User: The target is a DUF86 domain-containing protein from Fusobacteriaceae: MSPNIANDLLYILSILESIGKLSEYTKGYSDAEEFFEVVNQMPFNASLSLLVNIGEASGKMSKELREKHVNIPWKTMKNFRNRVAYDYVNLNIFIISDVIKDKLPSILENLEDIVSVELNNKKFILEEYQDAYRQQVL

The starting design is a 70-residue minibinder: MRRRSFGEGNIPRTLEINLRTLRELRAELASPDEDADPSMREWLRELAENLVRRMEEYYGPEVRELIRRA

Structure prediction before any mutation:
Amino acid sequence: MSPNIANDLLYILSILESIGKLSEYTKGYSDAEEFFEVVNQMPFNASLSLLVNIGEASGKMSKELREKHVNIPWKTMKNFRNRVAYDYVNLNIFIISDVIKDKLPSILENLEDIVSVELNNKKFILEEYQDAYRQQVL
Amino acid sequence: MRRRSFGEGNIPRTLEINLRTLRELRAELASPDEDADPSMREWLRELAENLVRRMEEYYGPEVRELIRRA
Repeated sequence: MSPNIANDLLYILSILESIGKLSEYTKGYSDAEEFFEVVNQMPFNASLSLLVNIGEASGKMSKELREKHVNIPWKTMKNFRNRVAYDYVNLNIFIISDVIKDKLPSILENLEDIVSVELNNKKFILEEYQDAYRQQVL
Repeated sequence: MRRRSFGEGNIPRTLEINLRTLRELRAELASPDEDADPSMREWLRELAENLVRRMEEYYGPEVRELIRRA
């Protein structure tokens, strides 16, 4: 386990990448039923995996960063991952669509602000951000 | 989202899934779980409200009794 603040940047970028992929998978579909049932539910299953990653990365965020940026619901994102992972039968395509379209965009904007703030504070190292960004397709 | 009609003896599978999901959300929200994440409970409340609105828009007023009983 790498508990320092430098790992927080990587977790944030992983969350941003996952939100970006979720947005890409759902664009062009206004009907959640149509989207999530095409291709033998492959887009739905991929979306569940991305939501799990978001929650897992949120749970690995350092206490320092989480306490500094309370406008992100870190604990809620982690707790929602548990419902996706262990309570799969209770989730439905409309719930997943609502989270992707109604909850994640503001979280994305706030995470981008955190990256800017922490780069300006030199808590995140610019070279590491640029290297990680190039390795991720956002 | 399109409006859909249904016969009382033949509830569409999607509606059945939504009603079950609503029932489970309501049961969790009614629970006095002292360890509950307040922000998570607000998320669940909003999701349940959206699900109700979506079902009414999609299926029309015929679904209201099913929603009430869920």

How does it sit on the target?

Model: It uses two helices and the loop between them. On the first helix, Asn18 and Thr21 hydrogen-bond to target Asn92, and Glu28 forms a salt bridge with target Arg83. In the loop, Asp37 hydrogen-bonds to target Thr76 and Asn79. On the second helix, Met40 and Trp43 lie against target Thr76 and Phe80, Leu47 and Leu51 cover the patch around target Phe94, Ile95 and Val99, and Glu46 and Arg54 pair with target Lys103 and Asp98, respectively.

All structures and binding outcomes here are computed predictions, not measurements.

User: Taking the best design so far as the parent sequence, what does L47I+R54Y do?

Model: Predicted affinity is essentially unchanged, so the parent sequence stays. Binder Ile47 keeps target Ile95 but trades Asp98 and Val99 for Phe94. Binder Tyr54 gives up arginine's contacts with target Phe94 and Asp98. The contacts don't explain why losing that salt bridge costs so little.

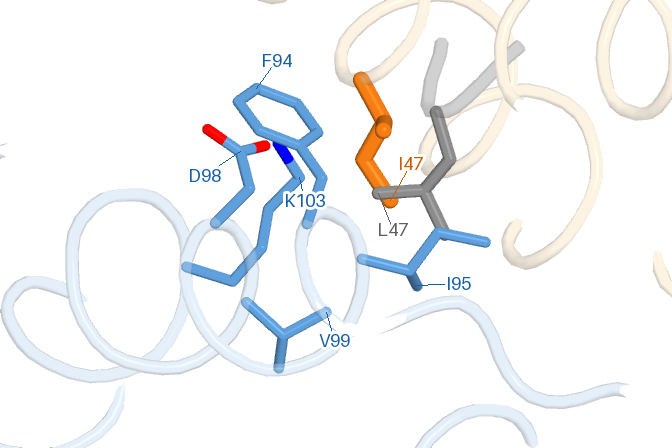
L47I beside target Phe94, Ile95, Asp98 and Val99, with the old side chain gray, the new one orange and target residues blue. The close-ups each come from a single predicted structure, whose polar contacts are dashed; some don't hold up in repeat predictions, and the text doesn't count them.

User: What about L47Y?

Model: Predicted affinity falls sharply. Binder Leu47 rests against target Ile95, Asp98 and Val99, whereas this candidate cannot be placed reliably. Tyrosine's hydroxyl may be costly to bury on a largely nonpolar patch.

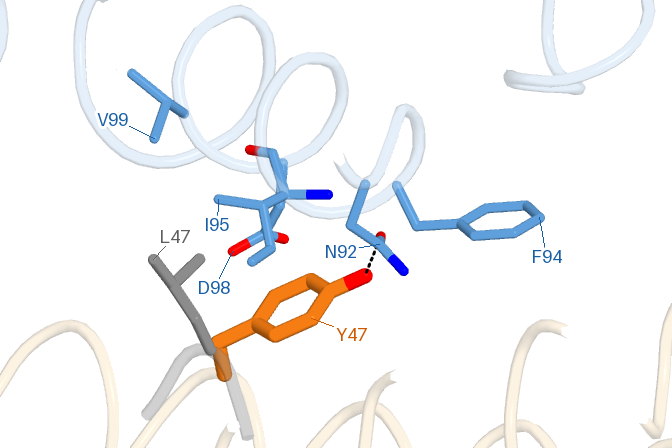
L47Y with target Phe94, Ile95, Asp98 and Val99.

User: How does E24F+R54K fare?

Model: It is predicted to impair binding severely. Binder Glu24 has no lasting target contact, while Arg54 meets target Phe94 and Asp98. No dependable bound arrangement emerges, and neither replacement can be singled out. The earlier tolerance of Tyr54 argues against blaming the salt bridge alone.

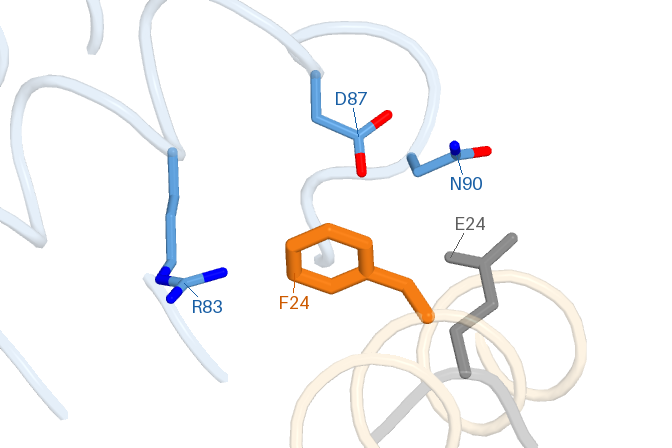
E24F with target Arg83, Asp87 and Asn90.

User: And E46D?

Model: Predicted affinity rises, and this candidate becomes the parent sequence. Binder Asp46 forms a salt bridge with target Lys103, just as glutamate does. The shorter side chain may lose less freedom on pairing, though the contacts themselves show no difference.

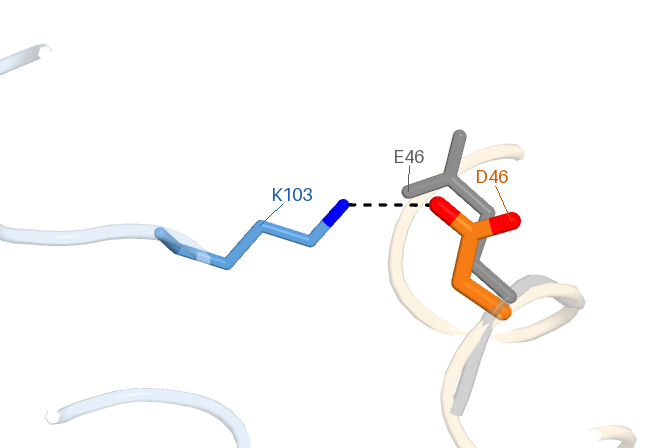
E46D beside target Lys103.

User: What happens with M40V?

Model: The predicted effect is strongly negative. Binder Met40 lies against target Thr76, Asn79, Phe80 and Arg83, and its backbone hydrogen-bonds to Thr76. With valine, the binder's placement is uncertain. A short, branched side chain probably cannot span that surface, and it also suits a helix less well.

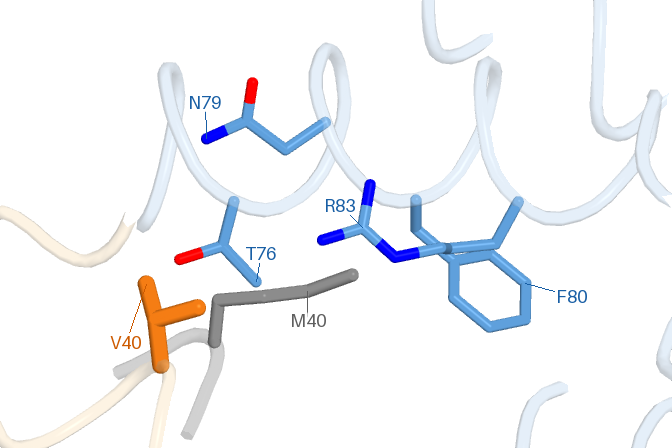
M40V overlaid on the parent's pose, with target Thr76, Asn79, Phe80 and Arg83.

User: What does I17F+L51I do?

Model: Predicted affinity is much lower. In the parent, binder Ile17 only grazes target Leu91 and Asn92, and Leu51 brushes target Asn92 and Phe94. The candidate has no well-defined bound structure. Such light contacts don't explain the loss, although altered packing within the binder might.

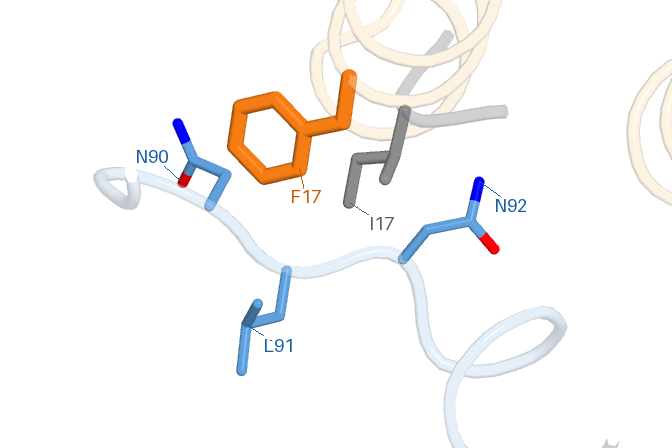
I17F near target Asn90, Leu91 and Asn92.

User: And A36K+L47F?

Model: This pair is expected to enhance affinity, and both replacements join Asp46 in the parent sequence. Binder Ala36 hardly reaches target Lys75, whereas Lys36 hydrogen-bonds to it through the backbone. Binder Phe47 keeps leucine's contacts with target Ile95 and Val99 and also meets Phe80 and Asp98. A ring without a hydroxyl plausibly fills this patch well, but either replacement could supply the gain.

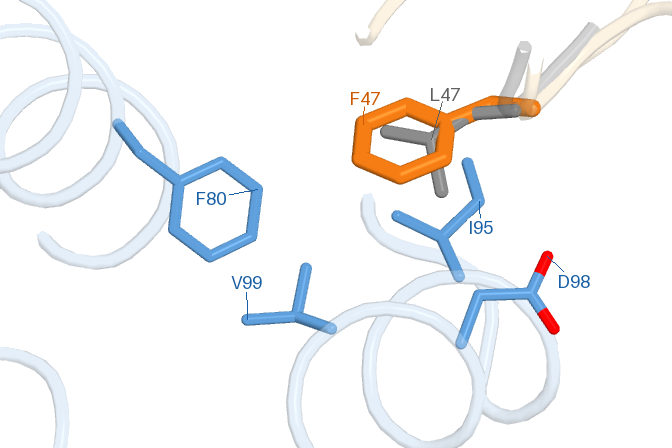
L47F with target Phe80, Ile95, Asp98 and Val99.

User: How about D35R+F47Y?

Model: Predicted affinity falls steeply. In the parent, binder Asp35 touches target Asn79 and makes a backbone hydrogen bond to Lys75, while Phe47 covers the nonpolar patch. The candidate's position on the target is unresolved. This fits the earlier suspicion about a hydroxyl at binder position 47, though the charge reversal at 35 may contribute.

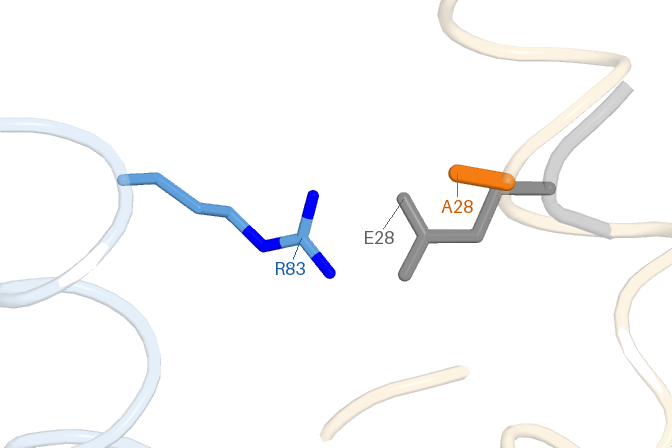
E28A overlaid on the parent's pose, beside target Arg83.

User: What comes of I17E+E28A?

Model: It is expected to reduce affinity greatly. This candidate comes just before D35R+F47Y in the order tried, and shares its parent sequence. Alanine cannot keep binder Glu28's salt bridge with target Arg83, and Glu17 puts a charge where isoleucine skims target Asn92. With no trustworthy complex, the two effects cannot be separated.

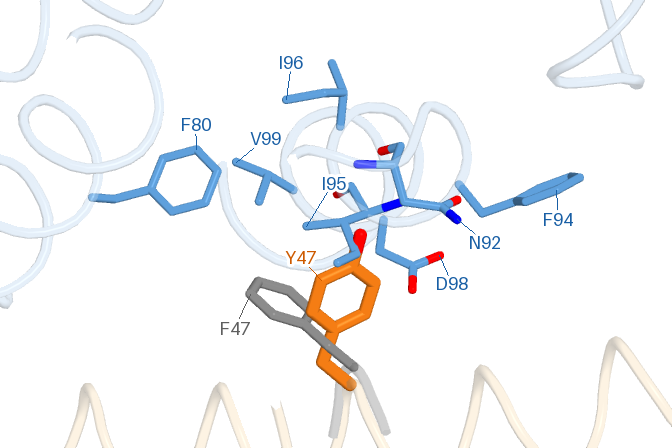
F47Y overlaid on the parent's pose, with target Phe80, Ile95, Asp98 and Val99.

User: What about N18M+D37S?

Model: Predicted affinity is far lower, and the binder shifts on the target. Binder Met18 still touches target Phe94 but lacks asparagine's hydrogen bond to Asn92. Binder Ser37 keeps none of aspartate's contacts with target Lys75, Thr76 and Asn79. Nearby, binder Lys36 lets go of target Lys75, and Met40 leaves target Asn79 and Phe80. Weakening two separate polar anchors may let the binder slide.

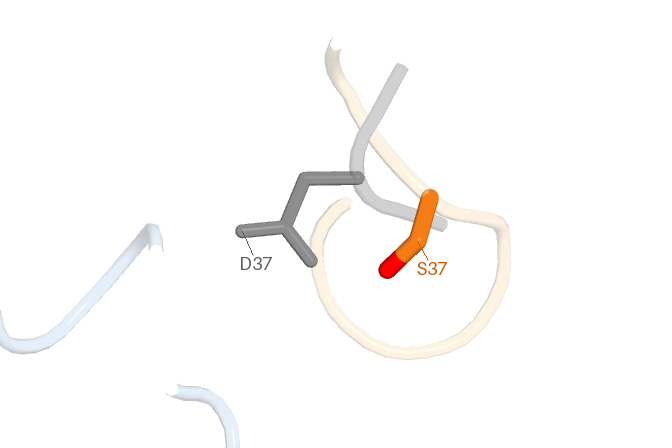
D37S with the parent overlaid on the new pose and no target residue near enough to draw.

User: And D37S alone?

Model: Predicted affinity falls, though less than with the pair. Binder Ser37 hydrogen-bonds to target Thr76 but not Asn79. Binder Lys36 again loses target Lys75, and Met40 loses target Phe80. Aspartate's carboxylate can accept several hydrogen bonds, so it probably seats the whole loop. The milder loss suggests that N18M adds harm in the pair.

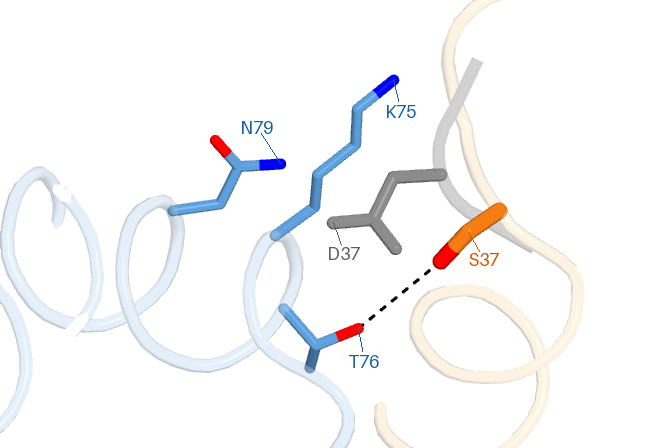
D37S with target Lys75, Thr76 and Asn79.

User: What does L51E do?

Model: It is predicted to impair binding heavily. Binder Leu51 sits against target Phe94, which glutamate scarcely reaches. Binder Asn18 also loses target Asn92 and Phe94, and Asp37 loses its hydrogen bond to target Asn79. A charge beside the aromatic ring likely disrupts nonpolar packing and loosens the wider interface.

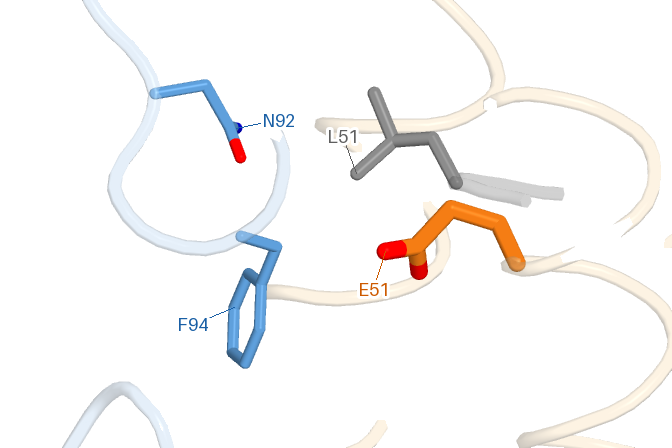
L51E near target Asn92 and Phe94.

User: How does S39R+F47I fare?

Model: The predicted effect is negative and large. Binder Arg39 touches target Pro73 in place of serine's hydrogen bond to Thr76. Binder Ile47 keeps target Ile95 and Asp98 but loses Phe80 and Val99, and Arg54's salt bridge to target Asp98 disappears. Isoleucine at 47 is tolerated in an earlier candidate, so its smaller size may be only part of the story.

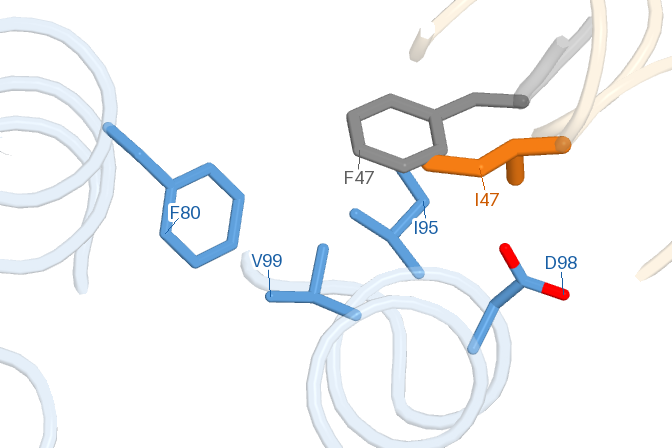
F47I with target Phe80, Ile95, Asp98 and Val99.

User: What about L25Y+D46E?

Model: Predicted affinity is higher, and both replacements enter the parent sequence. Binder Tyr25 settles against target Ile95, which leucine only brushes, and the restored Glu46 keeps the salt bridge to target Lys103. Binder Leu51 gains target Ile95, while Phe47 loses target Phe80. Fuller coverage of Ile95 is a plausible reason, but L25Y is not tested alone.

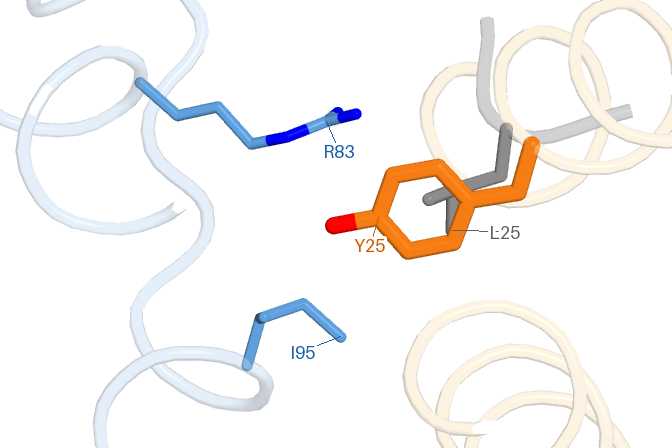
L25Y with target Arg83 and Ile95.

User: And D37L+L44T?

Model: Predicted affinity falls a long way, with no reliable placement of the binder. Leucine's side chain cannot make binder Asp37's hydrogen bonds to target Thr76 and Asn79, which fits the loss with serine. Binder Leu44 has only a glancing contact with target Arg83, but threonine could also weaken its helix.

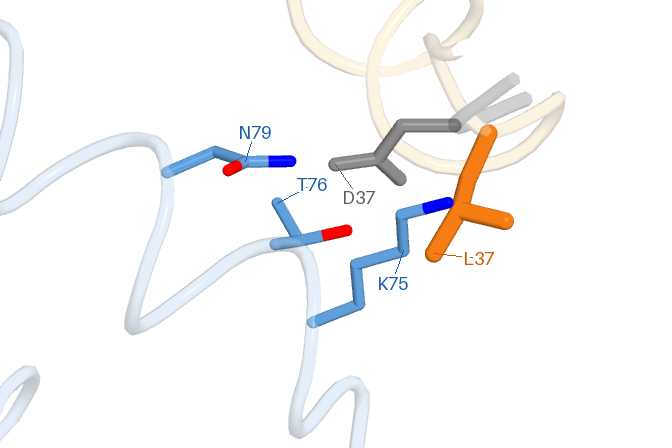
D37L overlaid on the parent's pose, with target Lys75, Thr76 and Asn79.

User: What happens with T21Q+D35I?

Model: The pair is expected to reduce affinity sharply, and the binder moves. Binder Gln21 meets target Phe94 and hydrogen-bonds to Asp98, abandoning threonine's contacts with Asn92 and Ile95. Binder Ile35 loses the backbone bond to target Lys75. New contacts appear, including a salt bridge from binder Arg20 to target Glu33, but binder Thr14 and Asn18 lose their hydrogen bonds to target Glu33 and Asn92. The gains apparently fail to offset the losses.

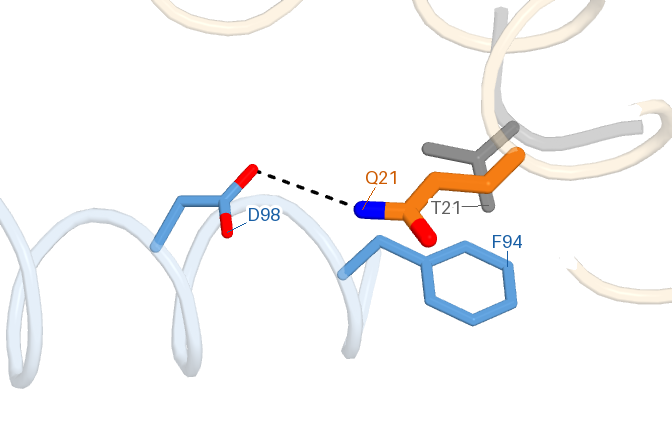
T21Q with the parent overlaid on the new pose, beside target Phe94 and Asp98.

User: Which design is best overall, and what does this target want?

Model: The best carries L25Y+A36K+L47F, with position 46 back at glutamate, and its predicted affinity is far higher than the starting design's: MRRRSFGEGNIPRTLEINLRTLREYRAELASPDEDKDPSMREWLREFAENLVRRMEEYYGPEVRELIRRA

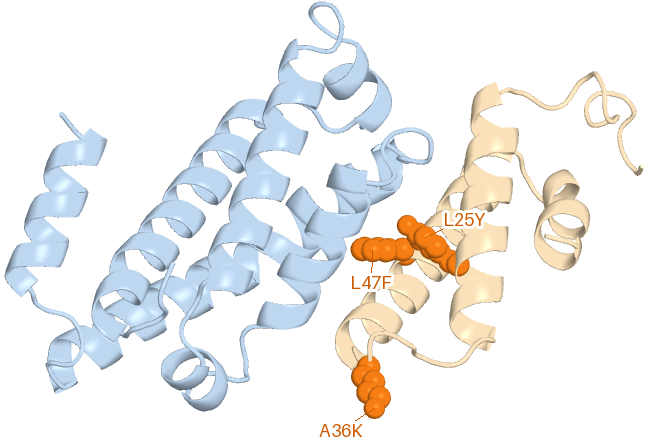
The final complex, with the target pale blue, the binder pale orange and side chains that differ from the start as orange spheres.

The predictions favor a nonpolar center held in place by short polar side chains. Binder Met40 and Trp43 cover target Thr76 and Phe80, while binder Tyr25, Phe47 and Leu51 gather around target Ile95. Binder Asp37 hydrogen-bonds to target Thr76 and Asn79, supported by Ser39, and binder Asn18 and Thr21 hold target Asn92. At the edges, binder Glu28, an acidic residue at 46 and Arg54 complement target Arg83, Lys103 and Asp98, although the Arg54 bridge appears dispensable in one candidate.

Single replacements argue against tyrosine at binder position 47, valine at 40, glutamate at 51 and serine at 37. Evidence for keeping Asn18, Thr21, Glu28 and Ser39 comes only from paired replacements, so it is less certain.